Target, a bacterial stabilization protein: MKLRYTLPALADLDSILTYVAEASPRGAARVQQRIQHVIDLLLTHPEIGLRTDDPDIRRLTTTPYPFLVFYEIGNEEIIIHAIRHGARDPGGMPGSHGSI

Starting nanobody: QVQLVESGGGLVQAGGSLRLSCAASGIIFSKYFMAWYRQDPGKQRALVARILRVGPAFYDDSVKGRFTISRDNAKNTVHLQMNSLKPEDTAVYYCNALNTKRKEEYWGQGTQVTVSS

The two are predicted to dock like this:
């Protein structure tokens, strides 16, 4: 099982980490570590994310942080499509409307 | 005009190290994701490592733990430290610059890395 980030997902991650780093470089490092840890769990437990309205897309929370990872289980790969803040853009998330 | 100029390639024995460098001009370097790709004869270019604007790095599984990508935004350079080199690492290595917002992608001319057994 391989891990692949789409270019939009890389841009999402960069934007999140840049925003956090402006206030706290150490906070950005912690956020990065948690997001990567949660994503790495998908390589051994690909079905732990909740299903979305899009049958190909699942979402996974980065507790304790408010970020949602949107991913697809492909042919022998996990594809990370987006990383979004759950409280700030509920209508713009892949496969859902109005999430909290 | 945009230029990406690679250097640091060459011939090295297996188990050795090389440090590739890429100097960028004609772009606002801090706005680009930087990457190293490799190309084997007859194949498409394959991603080796990528580094985002603020520093997270991503590696192909075959090079994890052996290669380290880094960038210096003040000097407009990206580097690839290549340790524990294997004959399978022999390829032409290309520097790549990508701006996802503007959808702009640029390539260097490549530098040859040859690892002898």
């Amino acid at each position: 099982m391989k891990l692949r980030y789409t270019l939009p997902a890389l841009a999402d991650l960069d934007s999140i980490l840049t925003y956090v780093a402006e206030a706290s470089p150490r906070g950005a490092a912690r956020v990065q570590q948690r997001i990567q840890h949660v994503i790495d769990l998908l390589l051994t437990h690909p079905e732990i994310g909740l299903r979305t309205d899009d049958p190909d897309i699942r979402r996974l929370t980065t507790t304790p942080y408010p970020f949602l990872v949107f991913y697809e289980i492909g042919n022998e790969e996990i594809i990370i499509h987006a990383i979004r803040h759950g409280a700030r853009d509920p209508g713009g998330m892949p496969g859902s409307h109005g999430s909290i | 005009q945009v230029q990406l100029v690679e250097s640091g390639g060459g011939l090295v024995q297996a188990g050795g190290s090389l440090r590739l460098s890429c100097a960028a001009s004609g772009i606002i370097f801090s706005k680009y994701f930087m990457a190293w790709y490799r190309q084997d004869p007859g194949k498409q270019r394959a991603l080796v490592a990528r580094i985002l604007r603020v520093g997270p790095a991503f590696y192909d599984d075959s090079v994890k733990g052996r290669f380290t990508i880094s960038r210096d935004n003040a000097k407009n350079t990206v580097h690839l430290q290549m340790n524990s080199l294997k004959p399978e690492d022999t390829a032409v290595y290309y520097c790549n610059a990508l701006n996802t917002k503007r959808k702009e992608e640029y390539w260097g001319q490549g530098t040859q890395v040859t690892v002898s057994s």

The site is a mostly helical face of the target. One helix presents Leu7, Leu10, Ala11, Leu13, Leu17 and Ala21, a greasy strip interrupted by Asp14 and Thr18. A second supplies Pro25, Ala28, Ala29, Gln32, Gln36 and Asp40, and a strand adds Lys2 and Tyr5. The nanobody, numbered sequentially rather than by an antibody scheme, starts out touching this face mainly through CDR2, with help from Phe33 in CDR1 and Leu98 in CDR3. All structures and binding outcomes here come from computation, not experiment. Each design is compared with the parent sequence, the best one so far.

F33Y + L52T ranks lower than the starting sequence. In the parent, the binder's Phe33 lies against target Leu10, Ala11 and Asp14, while Leu52 in CDR2 covers Leu10, Leu13 and Asp14. The edits add a hydroxyl to the ring and shorten its neighbor, which may leave the target's leucines poorly covered. The model cannot place the variant reliably, so this is only an inference.

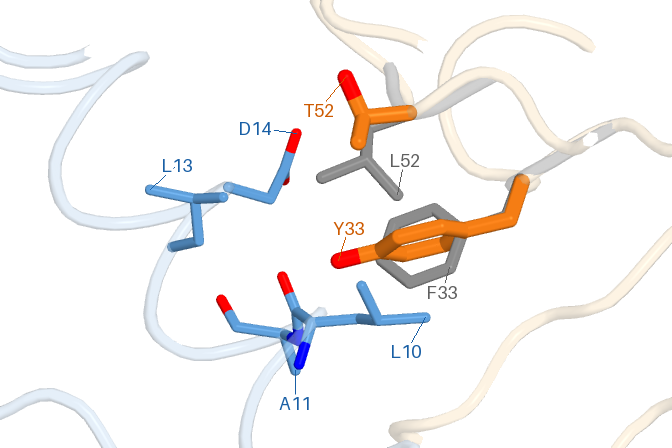
F33Y + L52T overlaid on the parent's pose, with old side chains gray, new ones orange, and target Leu10, Ala11, Leu13 and Asp14 blue. Throughout, dashed lines are the polar contacts of just the one model drawn; the text follows the consensus of the predictions, so the two can differ.

R50D + F58Y also scores below the parent. Both positions are in CDR2, where Arg50 only grazes target Leu10 and Phe58 rests on Tyr5 and Leu10. A carboxylate and a hydroxyl could be costly to bury near that leucine, but no dependable pose emerges to show which matters.

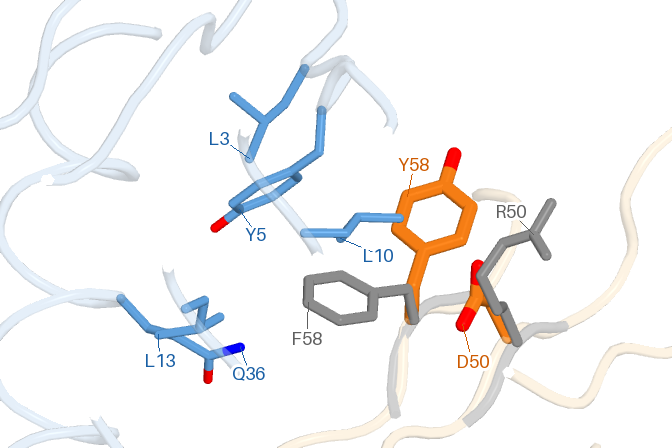
R50D + F58Y overlaid on the parent's pose, near target Tyr5, Leu10 and Leu13.

For F33K + F58I, the predicted effect is negative. The binder gives up both aromatic rings that touch target Leu10, one for a charged chain and one for a smaller, branched group. Lysine might in principle pair with target Asp14, but the docking is too uncertain to support that idea.

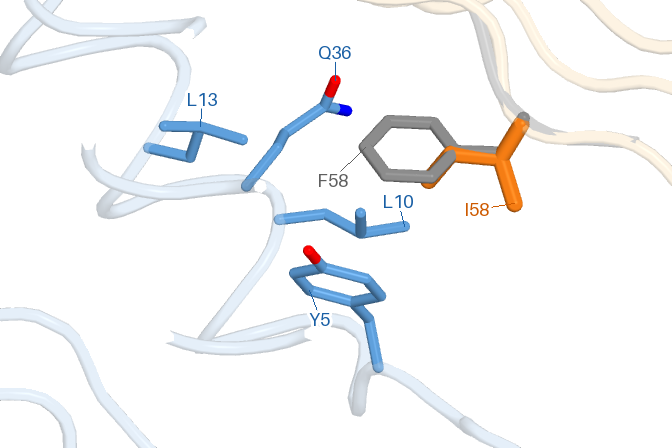
F58I overlaid on the parent's pose, with target Tyr5, Leu10, Leu13 and Gln36.

F33L + R53L is less likely to bind, by the model. Arg53 in the parent's CDR2 forms a salt bridge with target Asp14, and its backbone hydrogen-bonds to the same residue. Leucine cannot supply the charge, and the other edit shrinks the side chain over Leu10 and Ala11. Either loss could explain why the complex has no clear arrangement.

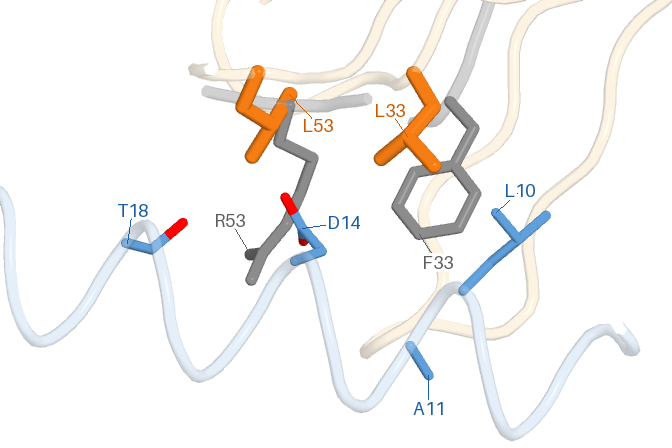
F33L + R53L beside target Leu10, Ala11, Asp14 and Thr18.

F33L + L52G ranks lower too. The binder keeps Arg53 this time, but loses bulk at two positions facing target Leu10 and Asp14. The pose is unresolved; shrinking both side chains at once plausibly leaves a gap against the helix.

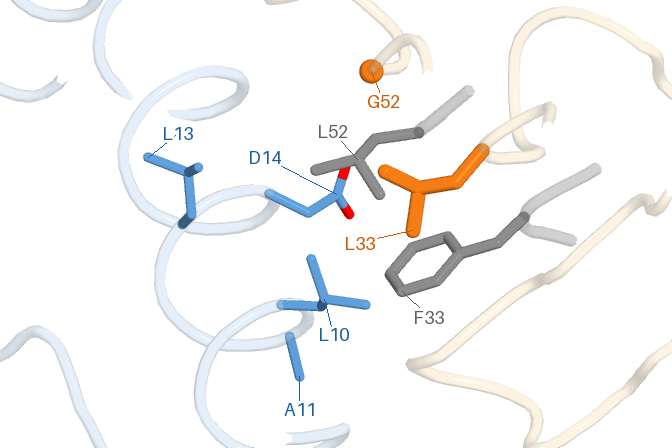
F33L + L52G beside target Leu10, Ala11, Leu13 and Asp14.

V54L + P56Y scores above the starting sequence and becomes the parent. In CDR2, Val54 touches target Leu17 and Thr18, whereas Leu54 touches only Thr18. Tyr56 keeps proline's contacts with Leu17 and Gln32 and extends to Ala28, where the small target side chain leaves room for a ring. Elsewhere, binder Phe33 loses Ala11 and Leu52 loses Leu10. Broader coverage of the second helix may outweigh these losses, although the two edits cannot be credited separately.

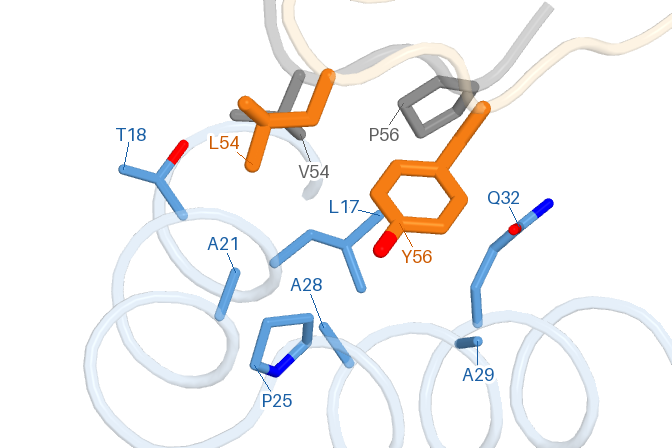
V54L + P56Y among target Leu17, Thr18, Ala28 and Gln32.

R50Y + Y56L ranks below this new parent. Binder Tyr50 adds target Leu7 to the Leu10 contact that arginine makes, while Leu56 keeps Gln32 but trades Leu17 and Ala28 for Leu13. The binder's Phe33 and Thr100 also pick up Ala11, and the Arg53 backbone gains a hydrogen bond to Asp14. Added contacts evidently do not guarantee a better design, and losing the ring at 56 may cost more than they return.

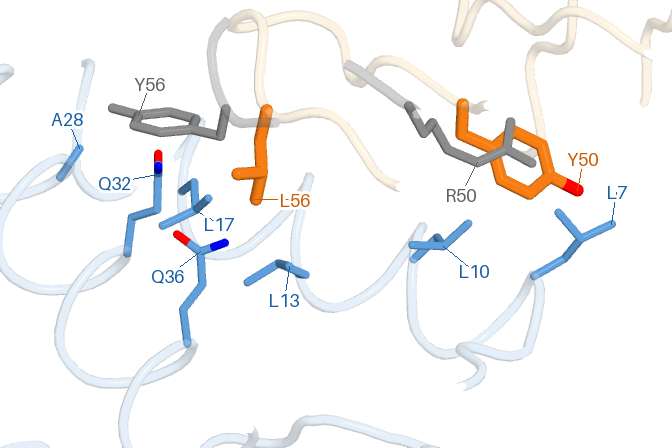
R50Y + Y56L with target Leu7, Leu10, Leu13, Leu17, Ala28 and Gln32.

T100R alone has a large negative predicted effect. Thr100, in the binder's CDR3, sits against target Leu7, and with arginine there the model finds no convincing pose. A long, charged side chain probably suits this nonpolar end of the helix poorly.

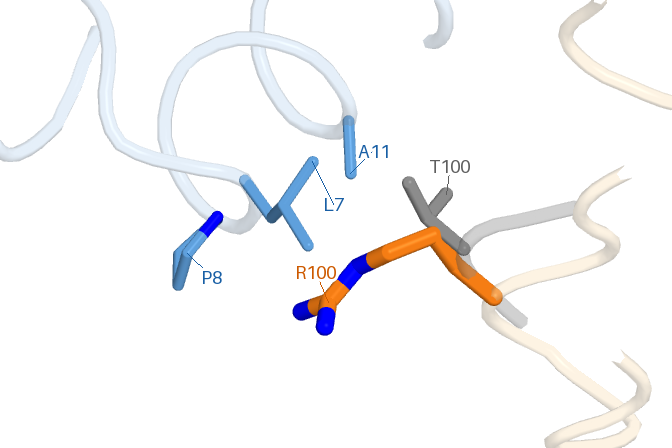
T100R near target Leu7, Pro8 and Ala11.

F33W + L52S ranks higher, and both edits are carried forward. Where binder Phe33 touches target Leu10 and Asp14, Trp33 lies on Leu13 and Asp14 and hydrogen-bonds to the aspartate. Ser52 gives up leucine's contacts with those same residues and makes no lasting ones of its own. One reading is that serine makes room for the larger ring, whose indole NH suits an acid set among leucines. The rest of the binder adjusts too: Tyr56 hydrogen-bonds to the backbone of target Pro25, Phe58 reaches Gln32, and Thr100 reaches Leu10.

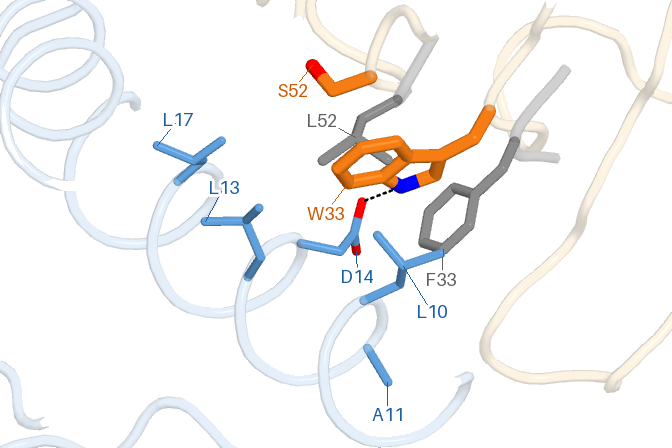
F33W + L52S facing target Leu10, Leu13, Asp14 and Leu17.

F58Y + T100I scores far below the updated parent. Binder Phe58 now nestles among target Leu13, Leu17, Gln32 and Gln36, but Tyr58 retains only Gln36 and shifts toward Leu3. Ile100 touches Leu7, Leu10 and Ala11, just as threonine does. The contacts therefore point to position 58, where a hydroxyl may fit badly between the helices, though the paired edit leaves room for doubt.

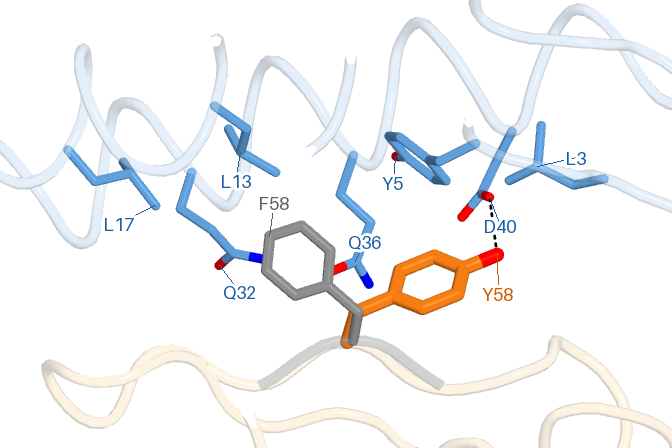
F58Y with target Leu3, Leu13, Leu17, Gln32 and Gln36.

With R53F, the design is much less likely to bind, by the model. The parent's Arg53 lies along target Asp14, forms a salt bridge with it and hydrogen-bonds to Thr18. Phenylalanine offers neither charge nor a side-chain donor, and the variant has no reliable placement. This single edit suggests that the arginine's polar contacts help anchor the interface.

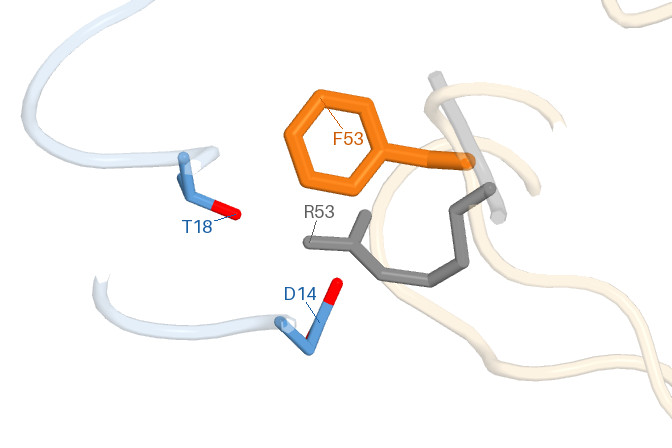
R53F opposite target Asp14 and Thr18.

Y56K + L98I ranks far lower. Binder Tyr56 spreads over target Leu17, Ala28, Ala29 and Gln32 while bonding to the Pro25 backbone, and Leu98 touches Leu7. Lysine replaces a flat ring with a flexible, charged chain, and isoleucine moves a branch closer to the CDR3 backbone. With the pose uncertain, either could be responsible.

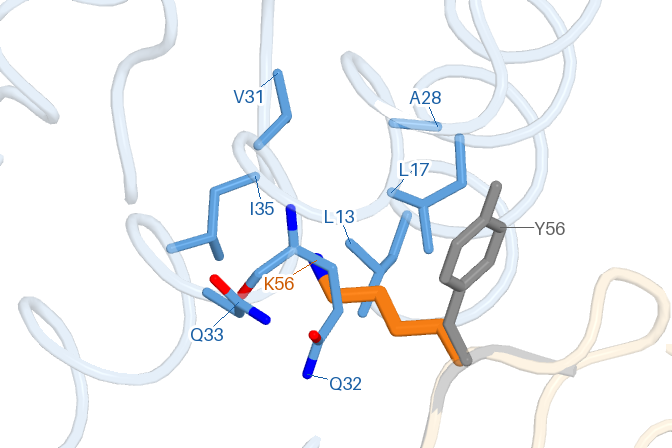
Y56K overlaid on the parent's pose, near target Leu17, Ala28 and Gln32.

The predicted effect of Y56R + T100L is strongly negative. Arginine has a flat tip and can donate hydrogen bonds, but it brings charge to the largely nonpolar patch around target Leu17 and Ala28. Leucine, meanwhile, needs more room than binder Thr100 occupies against Leu7, Leu10 and Ala11. Both explanations are tentative, since no trustworthy complex is predicted.

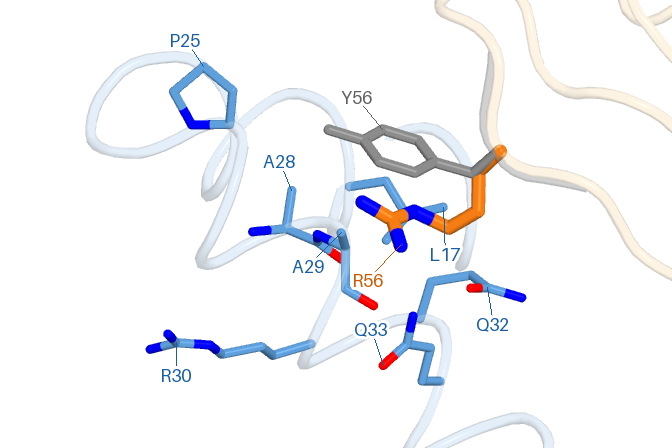
Y56R overlaid on the parent's pose, with target Leu17, Pro25, Ala28, Ala29 and Gln32.

Y56D + F58Y falls far below the parent, again without a well-defined pose. The edits alter both binder rings that share target Leu17 and Gln32. Aspartate is short and normally cannot donate a hydrogen bond to the Pro25 backbone. Charges of both signs at 56 have now accompanied large drops, though always with a second edit, and Tyr58 has scored lower in each of its pairings.

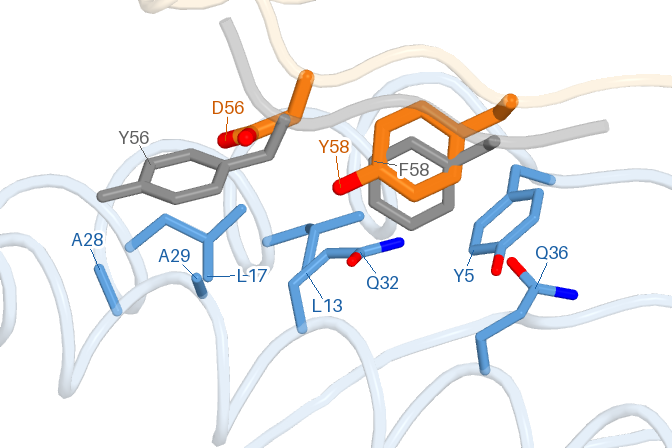
Y56D + F58Y among target Leu13, Leu17, Ala28, Gln32 and Gln36.

K31D scores above the parent and is kept. Neither lysine nor aspartate at this CDR1 position makes a persistent contact with the target, so the contacts do not explain the gain. An effect on loop shape or overall charge is possible.

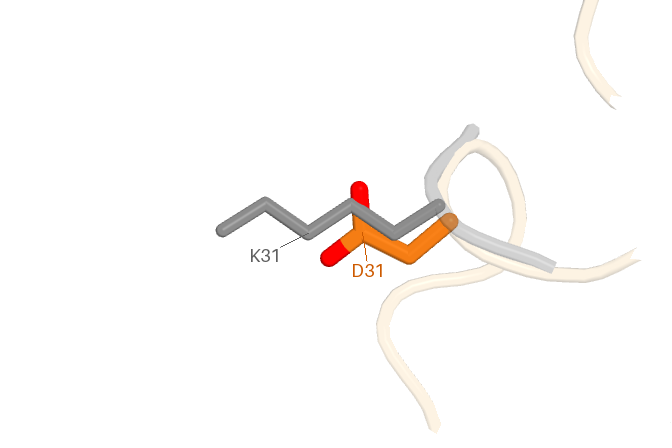
K31D on the binder, with no target residue close enough to be drawn.

R53F, applied to the parent that now carries Asp31, again ranks far lower. It removes the binder's salt bridge to target Asp14 and hydrogen bond to Thr18, and the model cannot settle on a complex. The repeat supports the view that this spot calls for a charged donor.

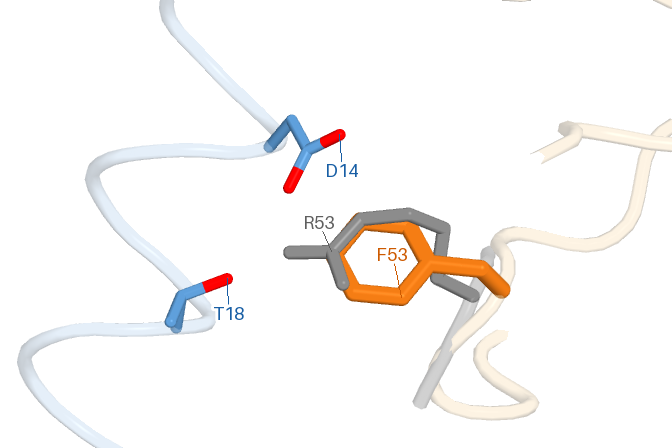
R53F in the Asp31 background, beside target Asp14 and Thr18.

L54P + Y56I has a strongly negative predicted effect. Proline replaces the binder leucine resting on target Thr18 and constrains the CDR2 backbone right beside Arg53. Isoleucine lacks both tyrosine's breadth and its hydroxyl for the Pro25 backbone. The placement is unreliable, so a distorted loop and lost contacts are both plausible causes.

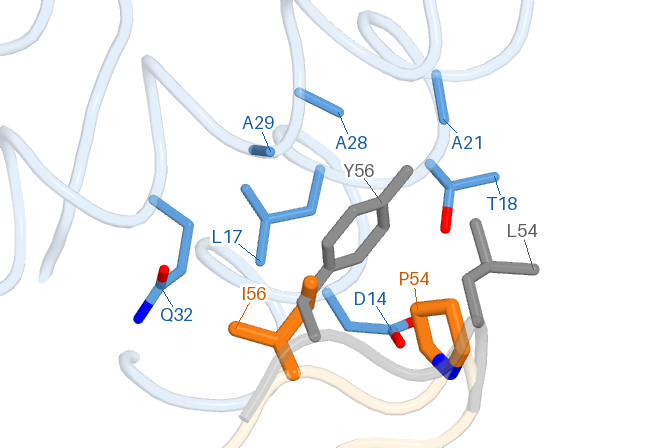
L54P + Y56I near target Leu17, Thr18, Ala28, Ala29 and Gln32.

The best design overall carries K31D + F33W + L52S + V54L + P56Y. It ranks far higher than the starting nanobody, and its predicted interface is moderately confident.

Final sequence: QVQLVESGGGLVQAGGSLRLSCAASGIIFSDYWMAWYRQDPGKQRALVARISRLGYAFYDDSVKGRFTISRDNAKNTVHLQMNSLKPEDTAVYYCNALNTKRKEEYWGQGTQVTVSS

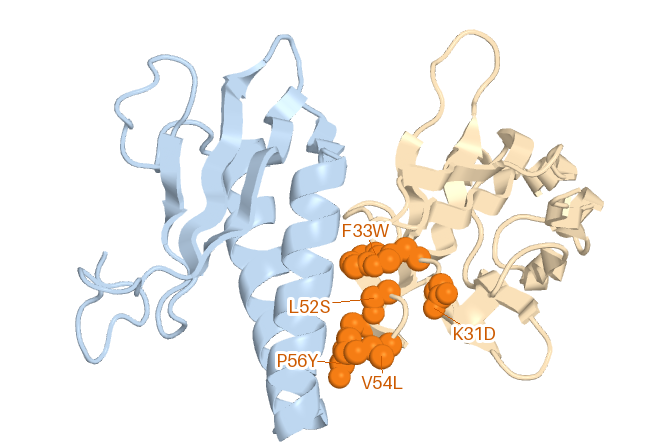
The whole final complex, with the target pale blue, the binder pale orange, and side chains that differ from the start as orange spheres.

Against this target, the predictions favor a binder that covers the exposed leucines with rings and gives Asp14 polar partners. Arg53 has the most direct support, pairing with target Asp14 and bonding to Thr18. Trp33 adds a hydrogen bond to Asp14 while covering Leu10 and Leu13 in the final model, and it is favored together with a small serine at 52. Tyr56, introduced with Leu54, spans target Leu17 and the second helix and reaches the Pro25 backbone. Phe58 supplies a plain hydrophobic ring among Leu13, Leu17, Gln32 and Gln36.

Around this core, the binder's Leu98, compact Thr100 and Lys103 cover target Leu7, Arg50 touches Leu10, and the Ala57 backbone hydrogen-bonds to Gln32. Framework Lys64 forms a salt bridge with target Asp40, although binder Asp61 puts a like charge close by. Aspartate is preferred to lysine at 31 for reasons the contacts do not reveal.

The clearest things to avoid, according to the model, are phenylalanine at 53 and arginine at 100, each tested alone. Paired edits also argue, less directly, against charged or aliphatic replacements for Tyr56, a hydroxyl on the ring at 58, and non-aromatic side chains at 33.